Interviewer: The target is a bacterial DUF2255 family protein: MAEWTTAELADVGQADELRVASSRADGSLRPFVTIWVVRAGDDLYIRSAYGPENGWFRRALASGQGRIRAGGVEKDVTFEQVGAEVADAVDAAYHAKYDRYGPRIVNTVVGAGQELTTIRLLPREA

The starting design is a 76-residue minibinder: DMEYVKLFKDMSYDEMAEYAEKNGIDLEELIKRLKKVKKKMSAKKYPDEHDALVGVIWRLEILLELQRRKNGKINQ

The two are predicted to dock like this:
Amino acid sequence: MAEWTTAELADVGQADELRVASSRADGSLRPFVTIWVVRAGDDLYIRSAYGPENGWFRRALASGQGRIRAGGVEKDVTFEQVGAEVADAVDAAYHAKYDRYGPRIVNTVVGAGQELTTIRLLPREA
Amino acid sequence: DMEYVKLFKDMSYDEMAEYAEKNGIDLEELIKRLKKVKKKMSAKKYPDEHDALVGVIWRLEILLELQRRKNGKINQ
């Protein structure tokens, strides 16, 4: 079972941005897009600021697999949609990391409805 | 305007901020123009280009907010 190392959690969790790419059916990667990322506990989470119909988000869930780049870490991942059971912890992590950007921006990734837009990143070994 | 998407998509926030300052780019106006491009672009026909455009708009809105907070608190 692949897990994030302590160093990976620290490096990705402290990186201001994460680049994410979903896999196509033939296994190739779509181009990377830049988003936010948070660490909560021993897990890494991403959210779609523009909602569940946003293209990168829909394709990530549809393929279930892709790759991330953040904080010097580059890793193949599985995208796992998660819901209410982690929502408060993930909200808190976004606030802790990004409140310096102000509530206008942070409110796009926290609060009611974000259970529809939350993905847990699971590391995959080559 | 899509030249900005290609330019910025691979930059860090610091690189984007430096480029915008050096070139006198009005971030609010650029965001408005890019949102118009987004409205005209078919996400179905151009999914990767649409994703890149949406991503750069998001990052520019963040950069604009960071600049506003700096200017509103610290006039340096």

How does it sit?

Designer: Every structure and outcome here is computed, with no binding measurements behind it. Binder helix 4 supplies most of the interface. At one end, its D48 and D51 pair with target arginines. In the middle, its W58 and I62 lie against a hydrophobic patch around target W36. At the other end, its E65, L66 and R69 meet the target's stretch from R100 to I105. Outside that helix, binder K9 and D10 reach target R19, and binder Y13 meets target D16 and E17.

Interviewer: Which way does predicted affinity move with D51->S/E61->L?

Designer: Downward, so the start remains the running best. Binder D51 forms a salt bridge with target R59, rests on target W56 and hydrogen-bonds to its backbone. Serine keeps only a hydrogen bond to that arginine. Binder position 61 just grazes the target either way, so I suspect the lost aspartate, though the changes aren't separated.

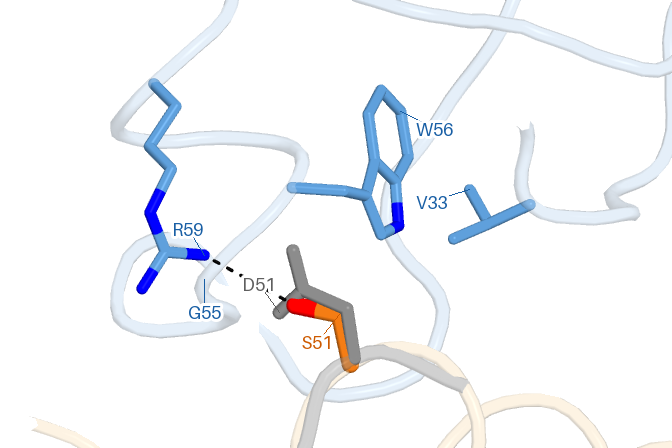
Binder D51->S near target V33, G55, W56 and R59, with the old side chain gray, the new one orange and target residues blue. In every panel, a dashed line is a polar contact in that particular model; the text goes by what most predictions agree on, which may be fewer bonds.

Interviewer: Is D10->N/D51->E worth synthesizing for tighter binding?

Designer: No, it is predicted to bind worse. Neutral N10 loses the salt bridge and backbone hydrogen bond to target R19. Binder E51 keeps the aspartate's contacts and also reaches target V33. Either the lost charge or the longer acid could be responsible.

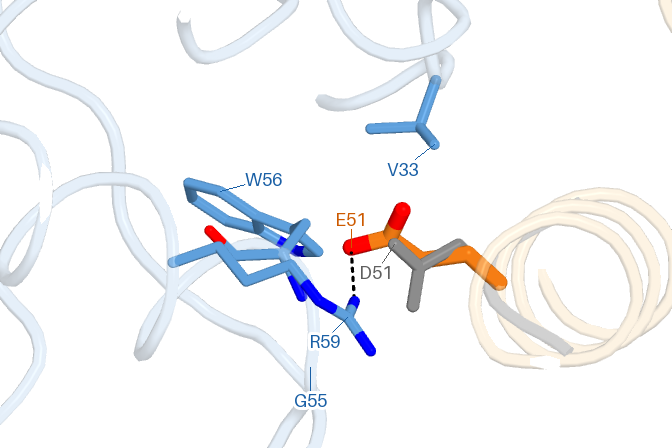
Binder D51->E beside target V33, G55, W56 and R59.

Interviewer: How is binding affected by D48->E/I57->V/E65->Q?

Designer: Negatively, in the prediction. Binder E48 still pairs with target R24 and R30, and position 57 only brushes target Y50 before and after. Binder Q65 stays against target I105 but loses the salt bridge to R104, the most visible candidate for the cost.

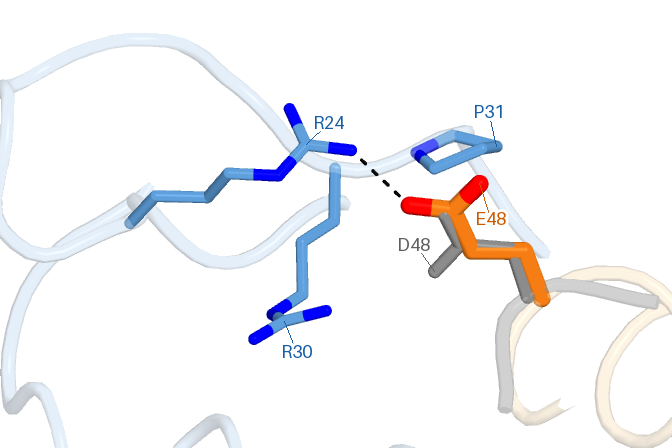
Binder D48->E beside target R24, R30 and P31.

Interviewer: Is D51->E/R69->E predicted to be the better binder?

Designer: No, predicted far worse. Binder E51 again preserves its contacts. Binder R69 lies along target Y101 and G102 and hydrogen-bonds to the R100 backbone, whereas glutamate hardly reaches G102. That end of the helix probably loses its grip, although E51 may contribute to the drop.

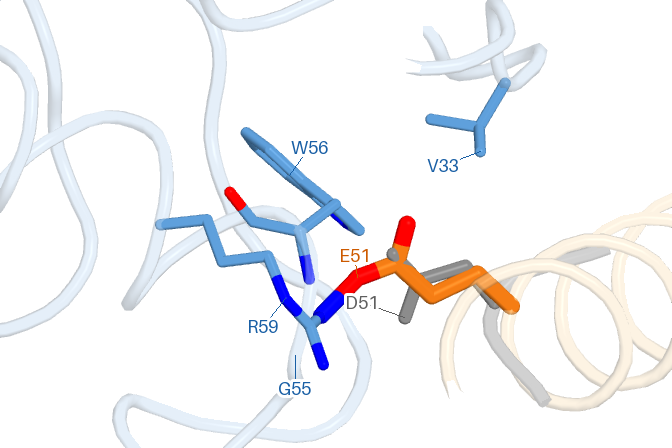
Binder D51->E with target V33, G55, W56 and R59.

Interviewer: Rate I74->K as positive, negative or null for affinity.

Designer: Null, by the prediction. This binder loop position makes no lasting target contact with either side chain, so the new charge has no evident partner.

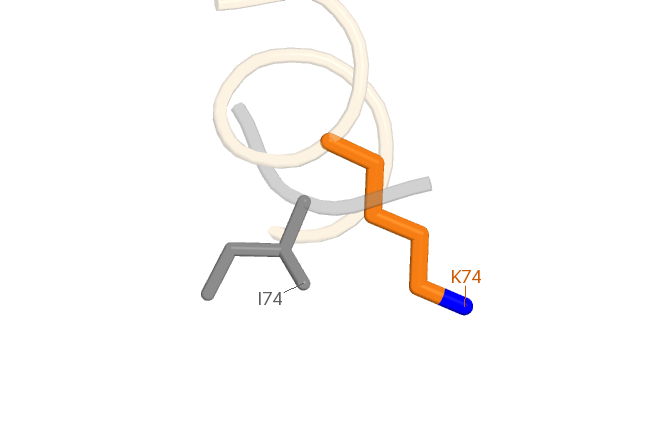
Binder I74->K, with the old binder laid onto the new pose and no target residue close enough to draw.

Interviewer: Where does predicted affinity go with M11->D/W58->V/R69->Y?

Designer: It stays about level. Binder position 11 loses a faint touch on target R19. The small V58 keeps target Y50 but gives up W36 and A49. Binder Y69 loses the backbone hydrogen bond while spreading across target R100 to P103. New contacts appear elsewhere, including a hydrogen bond from binder E61 to target Y50, so gains may offset losses.

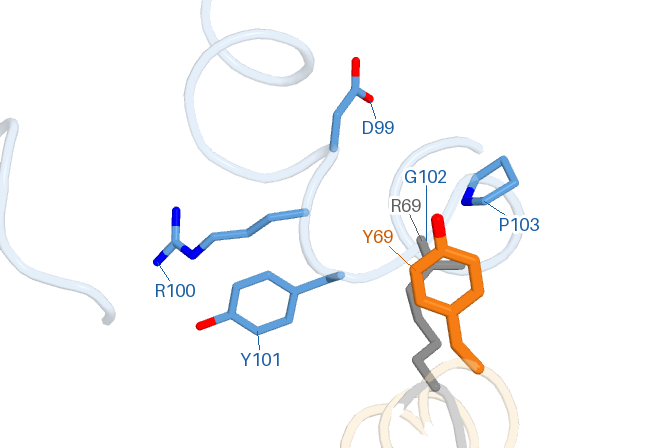
Binder R69->Y beside target R100, Y101, G102 and P103.

Interviewer: Would L53->V/E65->D be worth making?

Designer: Likely yes: it is predicted to bind better and becomes the running best. The shorter D65 keeps the salt bridge to target R104 and leans on that arginine instead of I105. Binder E61 also settles against it, while binder D51 loses its hydrogen bond to target W56. Binder position 53 has no steady target contact, but an indirect effect is possible.

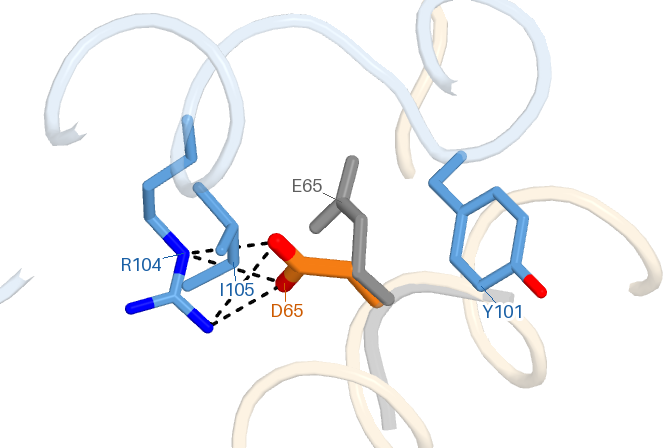
Binder E65->D beside target Y101, R104 and I105.

Interviewer: What does R69->L do to binding?

Designer: It improves predicted binding and joins the running best. Leucine gives up the hydrogen bond to target R100 and the contact with G102, keeping only Y101. A compact nonpolar side chain may suit that aromatic ring, and removing a positive charge near target R100 and R104 may help.

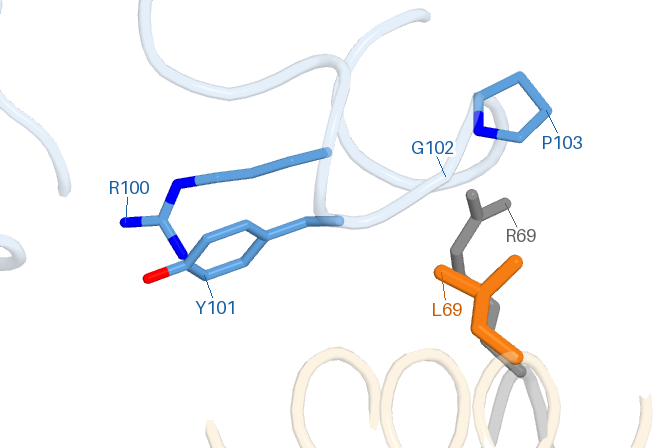
Binder R69->L beside target R100, Y101, G102 and P103.

Interviewer: Is D65->E predicted to bind better?

Designer: No, predicted worse, so aspartate stays. Glutamate retains the salt bridge to target R104 and returns to I105, but binder positions 61 and 65 both stop nestling against the arginine. That suggests the shorter acid fits better in this background.

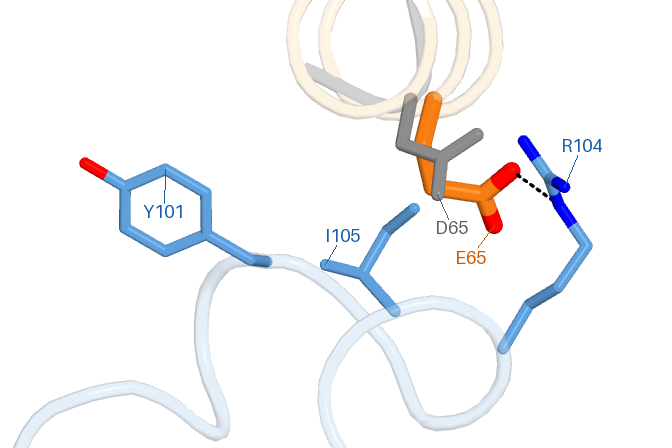
Binder D65->E beside target Y101, R104 and I105.

Interviewer: Positive, negative or null for D10->N/L66->A?

Designer: Null is the prediction. In the running best, binder D10 only skims target R19, so asparagine has no salt bridge to lose. Binder A66 still touches target Y101, suggesting that leucine's bulk is dispensable there.

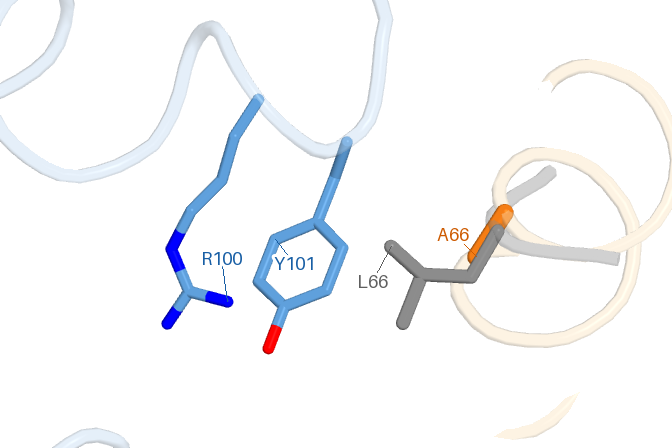
Binder L66->A beside target R100 and Y101.

Interviewer: Which direction does affinity take with K9->Y/P47->A/E61->Q?

Designer: Sharply downward, as modelled. Binder Q61 loses glutamate's salt bridge and packing with target R104, keeps the backbone hydrogen bond and gains a hydrogen bond to target Y50. Binder Y9 adds packing against target R19 and F32, and position 47 stays marginal. The lost charge pair is a plausible cause, but removing a proline near the start of helix 4 could matter too.

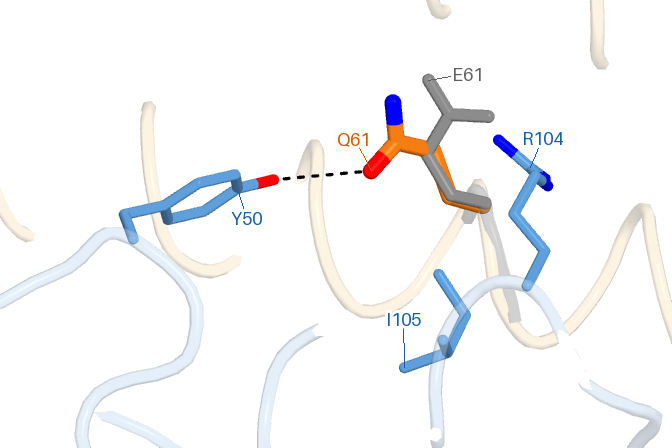
Binder E61->Q beside target Y50, R104 and I105.

Interviewer: Is the binder's G55->I worth synthesizing for tighter binding?

Designer: Probably not alone; predicted binding looks unchanged, and the running best stands. Glycine has no steady contact, while isoleucine reaches target V33, T34 and W56. Hydrogen bonds shift elsewhere, and binder D65 loses its packing against target R104, which may cancel the benefit.

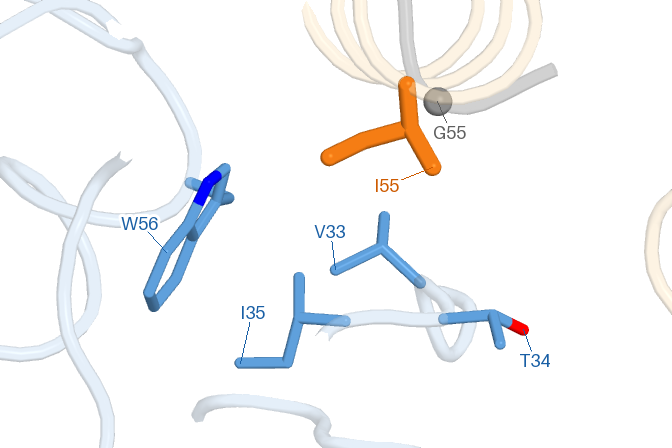
Binder G55->I beside target V33, T34, I35 and W56.

Interviewer: How is binding affected by Y13->L/P47->D?

Designer: It isn't, really, in the prediction, so neither is kept. Binder Y13 contacts target D16, E17 and Y101, with hydrogen bonds to E17 and W36. Leucine has only the Y101 contact and a backbone hydrogen bond to E17. Binder D47 adds a salt bridge to target R30, so either that compensates or the tyrosine's extra contacts are worth little.

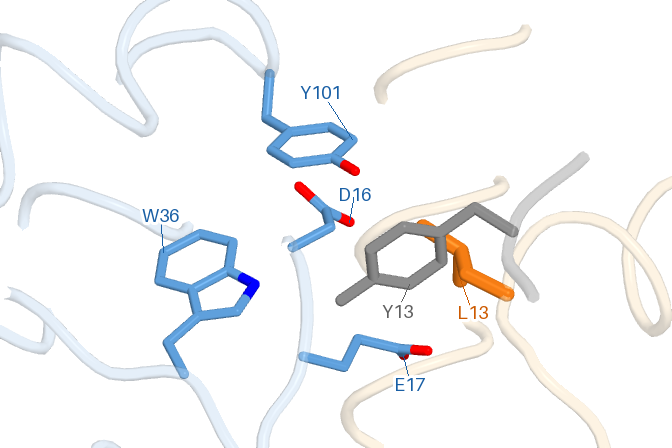
Binder Y13->L beside target D16, E17, W36 and Y101.

Interviewer: Does I62->F/L69->K come out as the better binder?

Designer: No, it is predicted to be much worse. Binder F62 meets the same target residues, W36, Y101 and I105, but K69 leaves Y101, and so do binder Y13 and L66. The larger ring may crowd that patch, and lysine puts positive charge back near target arginines. Their shares can't be separated.

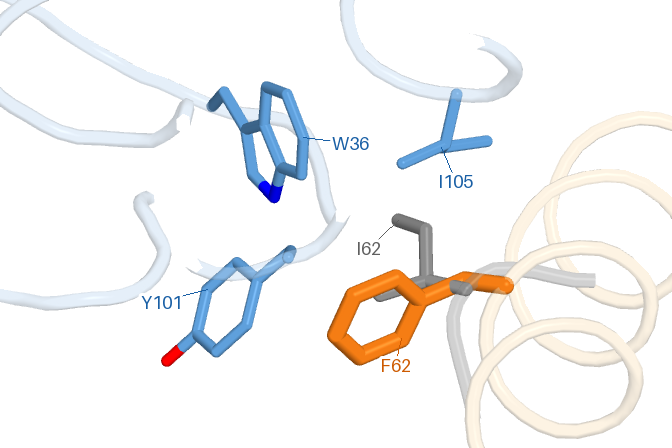
Binder I62->F beside target W36, Y101 and I105.

Interviewer: How do you rate Y13->L/G55->I/D65->E for affinity?

Designer: Positive, by the prediction, and all three enter the running best. Binder L13 keeps target E17 and Y101, I55 covers target V33, T34 and W56, and E65 pairs with target R104 while resting on I105. Binder D51 regains its hydrogen bond to target W56 and binder W58 gains one to target T108, though some packing is lost. None of these changes brings a gain in its earlier round, so they may work by reseating the helix together.

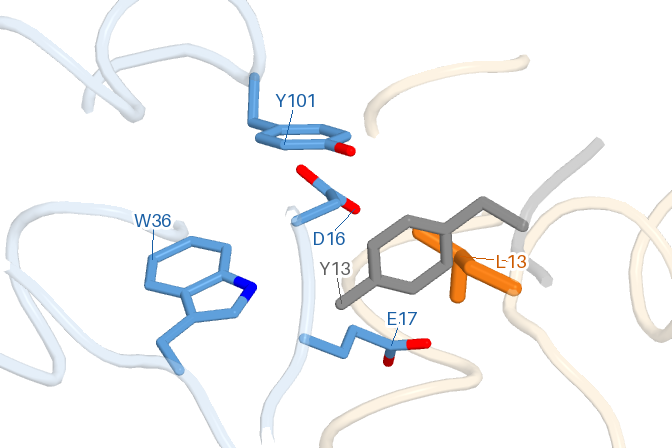
Binder Y13->L with target D16, E17, W36 and Y101.

Interviewer: Which way does predicted affinity move with K45->D/W58->F?

Designer: Downward. Binder loop position 45 has no steady target contact either way. Binder F58 still occupies the hydrophobic patch but loses target I35 and, lacking tryptophan's ring NH, the hydrogen bond to T108. Binder L13, I55 and I62 also shed contacts, which points toward the ring change without isolating it.

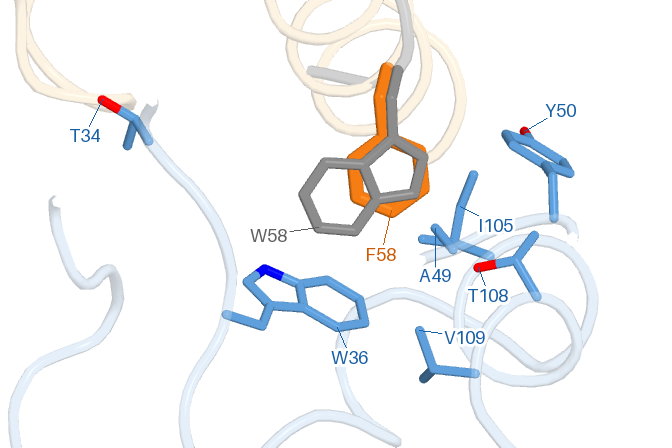
Binder W58->F beside target W36, A49, Y50, I105 and T108.

Interviewer: Which design is best overall?

Designer: The one carrying Y13->L/L53->V/G55->I/R69->L, with position 65 back at glutamate: DMEYVKLFKDMSLDEMAEYAEKNGIDLEELIKRLKKVKKKMSAKKYPDEHDAVVIVIWRLEILLELQRLKNGKINQ

It is predicted to bind far better than the start, and its interface is modelled with confidence.

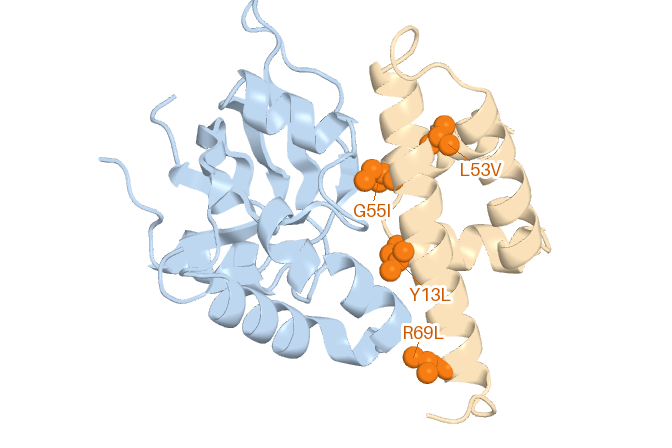
The final complex, with the target pale blue, the binder pale orange and side chains that differ from the start as orange spheres.

Interviewer: So what does this target want from a binder?

Designer: The predictions favor a helix with a hydrophobic middle and acids facing the target's arginines. Binder D48 pairs with target R24 and R30, binder D51 with target R59, and an acid at binder 65 with target R104, its preferred length depending on the surrounding changes. The binder's own R59 answers target E17.

In the middle, they favor binder W58 and I62 against target W36 and its neighbors, with I55 and L13 appearing in a gain only when combined with E65. Leucine at binder 69, against target Y101, is the clearest single improvement.

They disfavor variants that remove the acid at binder 51, 61 or 65, lengthen it at 51, put phenylalanine at 58 or 62, or place glutamate or lysine at 69. Those warnings all come from combined changes, so each is tentative. Extra contacts alone don't ensure better predicted binding; what seems to count is whether the whole helix face fits at once.